# Minibinder design against the *Ligilactobacillus salivarius* NAD(P)H-binding protein

Target sequence: MRKQIRKADVDAVYLNSMSSPADTASVVQALEKAGVKRLLGATIAGVEDEVPYELATWTKNSLPASYIKGEYDSAKIVRDSNLDYTLLRLTWLFNDESDREYELVPSGVEFADAEVSRQAVTQAILDILNGEESEYVRKSFGLGKPNTHYGKPSFY

Starting binder: MKKIIIILSSFFSFASGKDLEDQAIEVMNIKGTVYTSSIMSEEDFEKAKKEDLLSFKMNGVSYEVFKLSDNTVAIKMKAEDNSDAIKLFVLQ

This is the structural model for those sequences.
Amino acid sequence: MRKQIRKADVDAVYLNSMSSPADTASVVQALEKAGVKRLLGATIAGVEDEVPYELATWTKNSLPASYIKGEYDSAKIVRDSNLDYTLLRLTWLFNDESDREYELVPSGVEFADAEVSRQAVTQAILDILNGEESEYVRKSFGLGKPNTHYGKPSFY
Amino acid sequence: MKKIIIILSSFFSFASGKDLEDQAIEVMNIKGTVYTSSIMSEEDFEKAKKEDLLSFKMNGVSYEVFKLSDNTVAIKMKAEDNSDAIKLFVLQ
């Protein structure tokens, strides 16, 4: 389509906090107005009821219910938008400069990873943005470290 | 200019008690090179030729993103109390 005279110079926005539905809506609306289509949104594991019982229970005992509800509502706002979104359903985060190992678990598949490094999340974002858009656009992935199927993150 | 990624990397930060200059916002290119940030004076900002790219609100702060050149972005932030700050992001 050649309707746009000028495209935005911003290729994507990564939203690292989706706990506030009002803020999420503000960002979505701003991107739509500016013609920036690509949004990567970081939400939490469990917003699709995809986490095994023990880890899901640990999470519910560890985070405020209002925070969890905010993440769920924000995920819906993003899904209902016209954006070329990717939702990343993050498990529990740790820091390790040498650990960039991750996996992406699609919707409809159980997501049992209990942890992932922040450095691996950064790597996943870059890989997604440099990959084939049809693989990632308007999709949701559990993002975790392989072989971490624990009942709670190992560092708690 | 080649495309940039704006990262809003404040994970559950408080809206009050934070200096606007300390807000966790980053700019990088598609290859993962992070732009170097610094504080920009209001005087330099007003003199600069700039193109509006994006405006949004998050955590009670209004953000306005401007292109200054092919490798330079300015982000103006304004809190609810009308205090403001400007960050300059340069790809080196």

All structures here were predicted, and every binding outcome was computed from them rather than measured.

## The binder's first strand

The p.Ile7Asn variant's affinity was estimated to be far lower than that of the baseline, the starting binder. Ile7, in the binder's first strand, had rested against the target's Tyr14, and with asparagine no reliable pose emerged. A small polar amide was probably a poor partner for that aromatic ring.

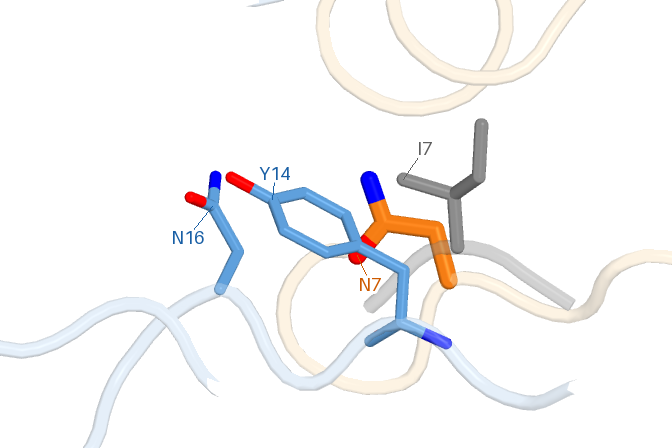
The p.Ile7Asn edit near target Tyr14 and Asn16, with the old side chain in gray, the new one in orange and target residues in blue. The close-ups each come from a single predicted structure, whose polar contacts are dashed; the text follows the consensus of the predictions, so the two can differ.

Predicted affinity for p.Ile4Lys was severely compromised. Binder Ile4 had packed against the target's Val10 while its backbone hydrogen-bonded to Asp11 and Ala12. The variant could not be placed with confidence, suggesting that this spot needed a nonpolar side chain despite the aspartates nearby.

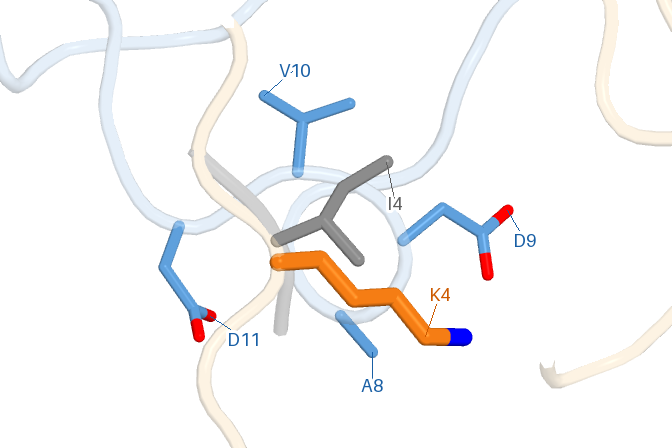
The p.Ile4Lys edit beside target Asp9, Val10 and Asp11.

Taken on its own, p.Leu8Tyr appeared binding-neutral in the prediction, and the baseline stood. Tyrosine kept this first-strand position's backbone bonds to target Tyr14 and Asn16 and its packing on Leu15, but lost Val13. Elsewhere, binder Met58 gained contact with target Val27, while salt bridges to target Arg6 and Asp9 and a hydrogen bond to Ser26 disappeared. The preserved strand pairing may explain why the ring was tolerated.

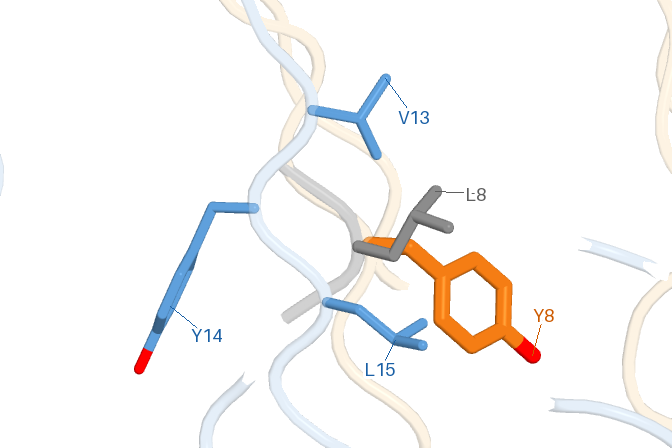
The p.Leu8Tyr edit with target Val13, Tyr14 and Leu15.

The p.Ile6Thr variant was predicted to bind much more weakly than the baseline. Binder Ile6 had touched the target's Val10 and paired its backbone with Ala12 and Tyr14. Threonine gave no dependable pose. It is also β-branched, so its smaller size and polar hydroxyl were the likelier problems.

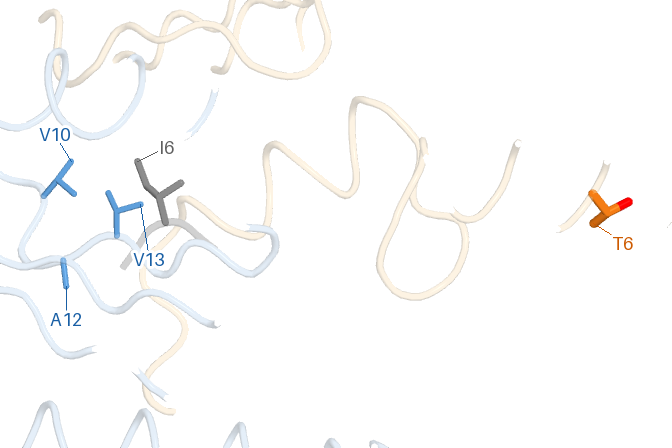
The p.Ile6Thr variant laid onto the baseline pose, near target Val10, Ala12 and Val13.

For p.Ile4Arg, computed affinity was heavily compromised. As with lysine, the model found no convincing complex. A second positive residue behaving this way strengthened the inference that binder position 4 needed hydrophobic contact with the target's Val10.

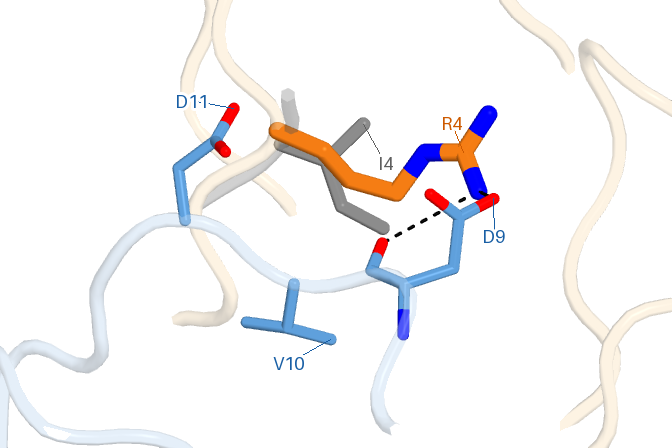
The p.Ile4Arg edit beside target Asp9, Val10 and Asp11.

## The loop beside the target's Leu126

By itself, p.Lys31Leu appeared to strongly disfavor modelled binding. Lys31, in a binder loop, had only grazed the target's helical Leu126, and the leucine variant had no trustworthy pose. So faint a contact did not explain the size of the loss.

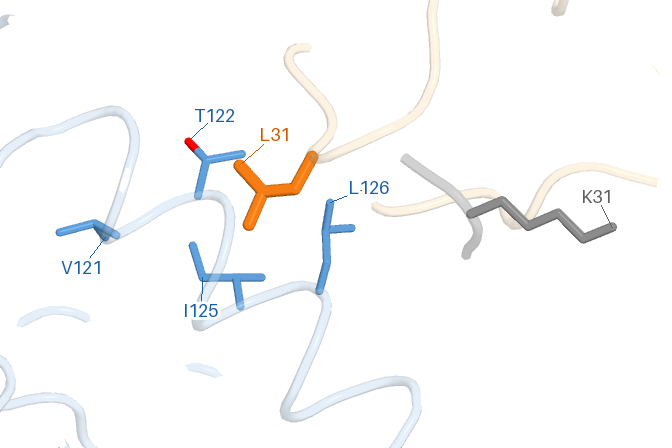
The p.Lys31Leu variant laid onto the baseline pose, near target Ile125 and Leu126.

The affinity of p.Gly32Phe was estimated to fall far below the baseline's. Binder Gly32 had likewise just brushed the target's Leu126, and no reliable complex was predicted after the edit. The loop may have needed glycine's backbone freedom or lacked room for a ring, but the contacts did not settle this.

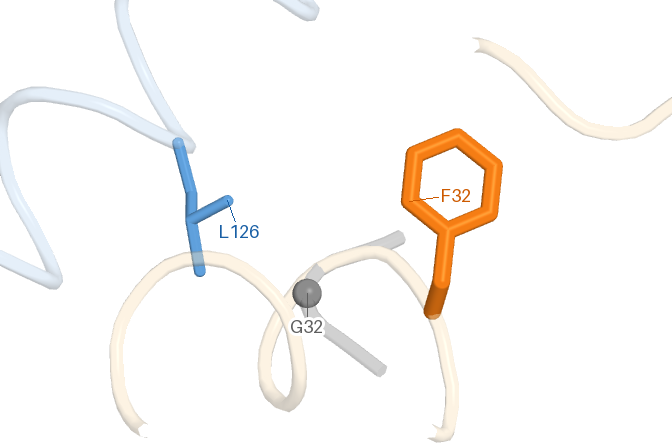
The p.Gly32Phe variant laid onto the baseline pose, next to target Leu126.

## The binder's fourth and fifth strands

Expected affinity for p.Leu54Pro was badly compromised. Leu54, in the binder's fourth strand, had lain against Ala30 and Leu31 of a target helix, and proline left the pose uncertain. Proline shortens the side chain and removes a backbone hydrogen-bond donor, so it could have disturbed both the packing and the strand.

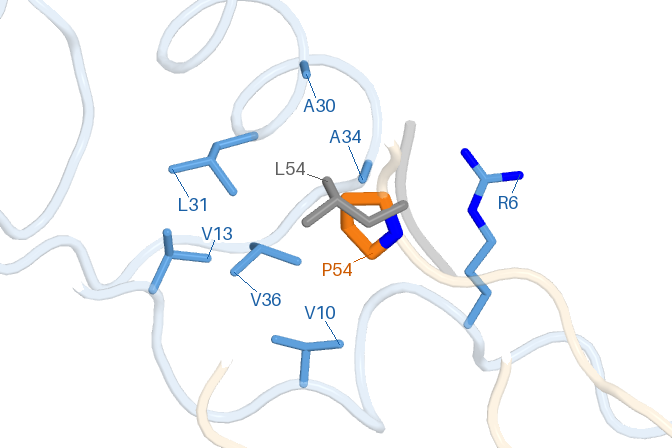
The p.Leu54Pro edit facing target Ala30, Leu31 and Ala34.

Alone, p.Met58Thr was predicted to weigh heavily against binding. Met58, further along the same binder strand, had reached the target's Leu15 and Asp23. The variant yielded no credible pose, probably because threonine was too short and polar to cover that surface.

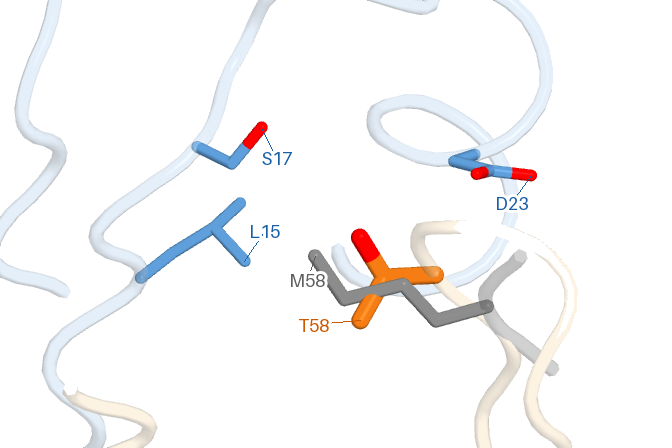
The p.Met58Thr edit with target Leu15, Ser17 and Asp23.

The p.Lys67Arg variant's affinity was estimated to exceed the baseline's, and it became the new baseline. At this position in the binder's fifth strand, both lysine and arginine formed a salt bridge with the target's Asp9. Arginine's flat, broad head may have fitted better, but the shared salt bridge did not itself explain the gain.

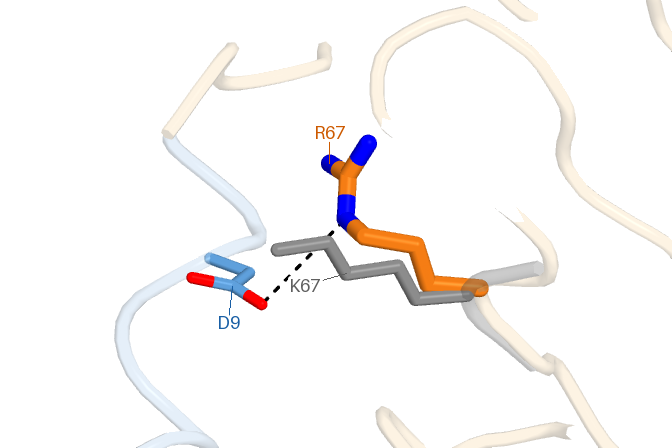
The p.Lys67Arg edit opposite target Asp9.

## The strand pairing and its flanks

Predicted affinity for p.Ile5Arg was essentially unaltered, and the edit was not kept. Ile5, in the binder's first strand, had packed on target Ala12 and Leu129. Arginine retained Leu129, formed a salt bridge with Asp11, and hydrogen-bonded to Asn130 and the Leu129 backbone. However, binder Ile30 lost target Leu129, and binder Leu8 lost target Val13 and Val27. Polar gains and packing losses plausibly cancelled.

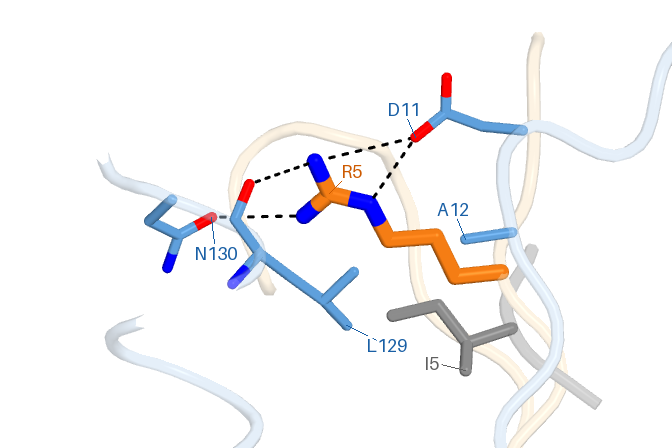
The p.Ile5Arg edit among target Asp11, Ala12, Leu129 and Asn130.

On its own, p.Leu53Thr appeared to disfavor computed binding. Leu53, in the binder's fourth strand, had covered the target's Asp9 and Val10, whereas threonine only skimmed Ala8 and Ala34. Binder Arg67 gained a hydrogen bond to the target's Asp9 backbone, but binder Ile4 lost one there. Reduced cover over Val10 was the likely cost.

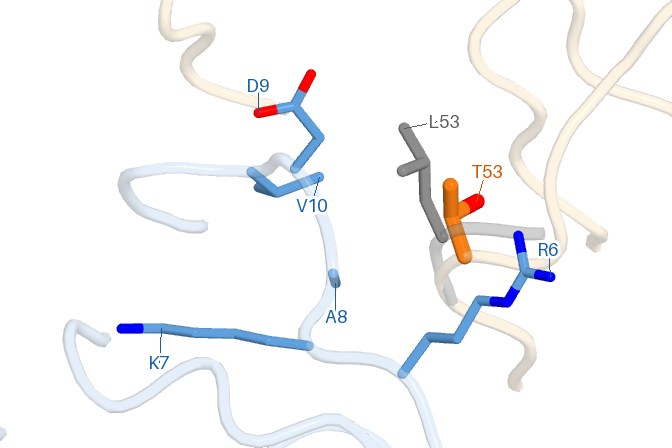
The p.Leu53Thr edit near target Ala8, Asp9 and Val10.

The p.Leu8Ile variant was estimated to bind more tightly than the baseline, and the edit was carried forward alongside Arg67. Isoleucine preserved the backbone bonds to target Tyr14 and Asn16 and the packing on Val13 and Leu15, though it lost Val27. Added contact therefore did not explain the gain. Its β-branched shape may have steadied the binder's strand.

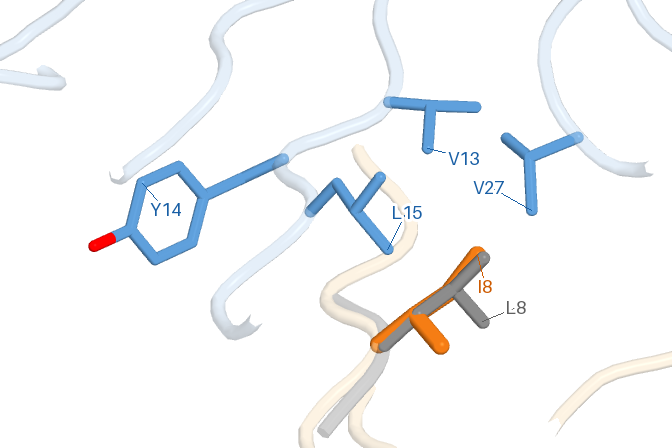
The p.Leu8Ile edit with target Val13, Tyr14, Leu15 and Val27.

Modelled affinity for p.Ile5Arg, now on the Ile8 baseline, was compromised. Arginine made the same polar bonds as before and this time kept both target Ala12 and Leu129. Binder Ile30 shifted toward target Asp11, losing its packing on Leu129 and now also its backbone hydrogen bond to Asn130. That extra loss may have tipped an even trade.

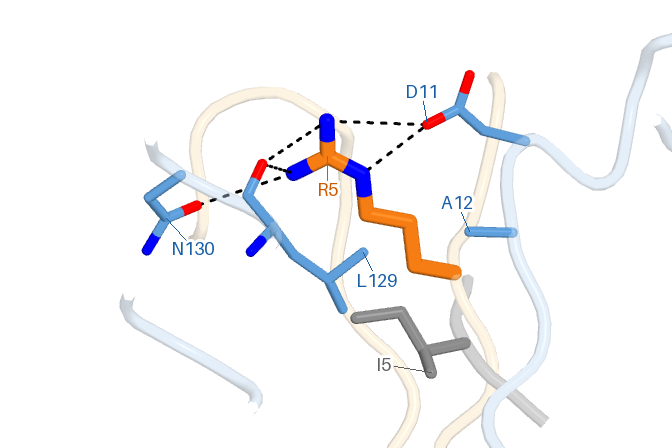
The p.Ile5Arg edit near target Asp11, Ala12, Leu129 and Asn130.

Added alone to this baseline, p.Ile4Lys appeared to sharply disfavor predicted binding. Lysine gave up isoleucine's packing on target Val10 and backbone bond to Asp11 for a salt bridge with Asp11, and the pose shifted. Binder Ile6 lost its backbone bond to target Tyr14, while binder Ile8 lost its bond to Asn16 and its packing on Leu15. The charge pair seemed to come at the expense of the strand pairing.

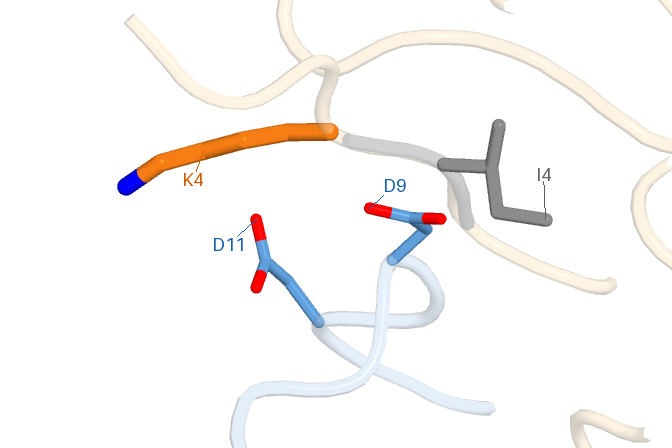
The p.Ile4Lys edit near target Asp9 and Asp11, with the old binder laid onto the new pose.

The p.Ile5Glu variant's estimated affinity was far below that of the baseline. Glutamate kept isoleucine's contact with target Ala12 but lost Leu129, and the binder moved. Its Ile4, Ile8 and Met28 came away from target Val10, Leu15 and Leu126, respectively. The target's Asp11, which had paired with arginine here, probably repelled the acid.

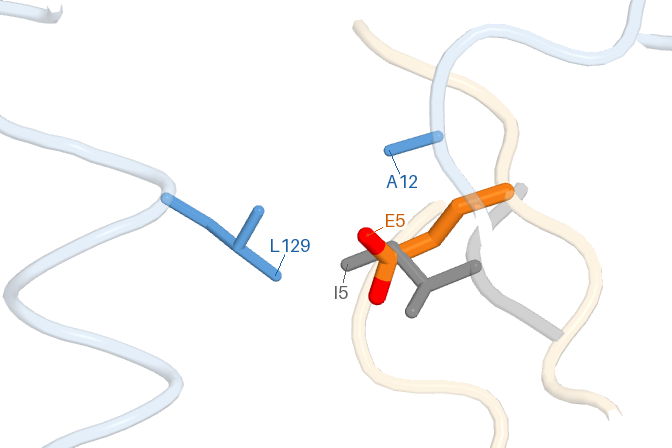
The p.Ile5Glu edit beside target Ala12 and Leu129.

## Contacts around the target's Leu15 and Asp9

Predicted affinity for p.Met58Phe was improved, and the edit joined the baseline. Phenylalanine kept methionine's contacts with target Leu15 and Asp23 and dropped Ser17, while binder Ile8 gained packing on target Val27. A large, rigid, nonpolar ring probably filled this space more snugly, consistent with the loss seen for threonine.

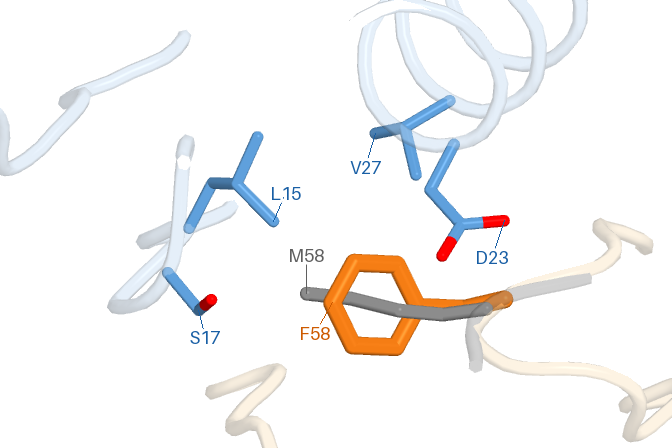
The p.Met58Phe edit with target Leu15, Ser17, Asp23 and Val27.

In isolation, p.Arg67His appeared neutral for computed binding and was not adopted. Histidine exchanged arginine's packing and salt bridge with target Asp9 for contact with Ala8. Binder Leu53 also lost Asp9, but binder Glu51 no longer sat near that like charge, binder Met1 reached target Ala8, and binder Ser10 hydrogen-bonded to target Ser17. These changes may have compensated, suggesting the salt bridge was dispensable.

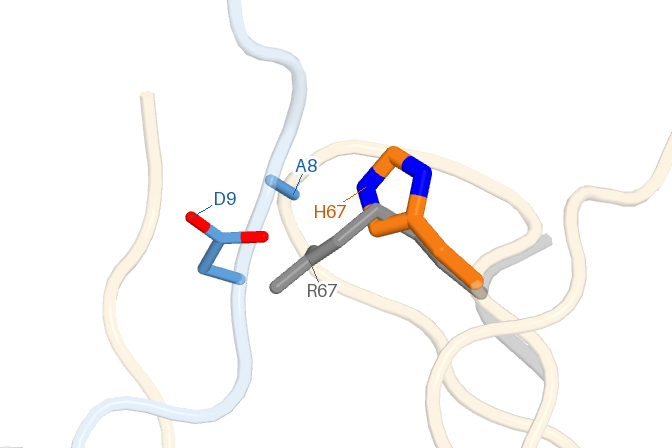
The p.Arg67His edit near target Ala8 and Asp9.

## What the target wants from a binder

The best design was p.Leu8Ile + p.Met58Phe + p.Lys67Arg. It had a confidently modelled interface and was predicted to bind far better than the starting binder.

Final binder: MKKIIIIISSFFSFASGKDLEDQAIEVMNIKGTVYTSSIMSEEDFEKAKKEDLLSFKFNGVSYEVFRLSDNTVAIKMKAEDNSDAIKLFVLQ

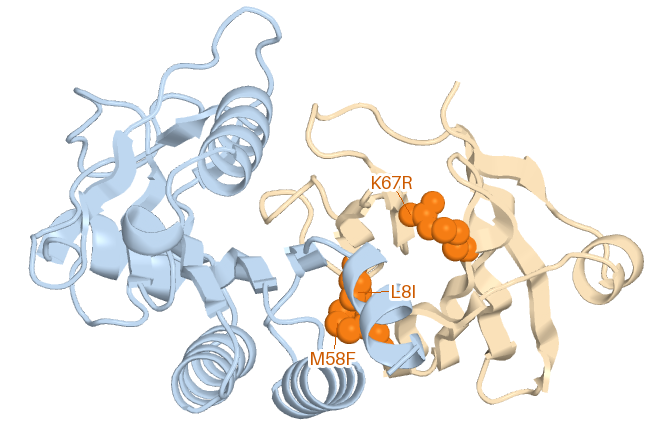
The whole final complex, with the target in pale blue, the binder in pale orange and the side chains that differ from the start as orange spheres.

The predictions favored a hydrophobic binder strand, with isoleucine at positions 4 through 8, whose backbone paired with the target from Asp9 to Asn16. Binder Ile4 and Ile6 covered target Val10, Ile5 met Ala12 and Leu129, Ile7 met Tyr14, and Ile8 met Val13, Leu15 and Val27. Position 8 tolerated tyrosine but did best with isoleucine.

Around that strand, the models favored substantial nonpolar side chains: binder Leu53 over target Val10, Leu54 against Ala30 and Leu31, and Phe58 on Leu15. At binder position 67, near target Asp9, arginine was preferred to lysine, and histidine did about as well as arginine.

The predictions argued against charge at binder position 4, an acid at 5, small polar residues at 6, 7, 53 and 58, proline at 54, and the hydrophobic replacements tried at Lys31 and Gly32. New salt bridges to target Asp11 never improved predicted binding, so the models favored preserving the packing and backbone pairing over adding charge pairs.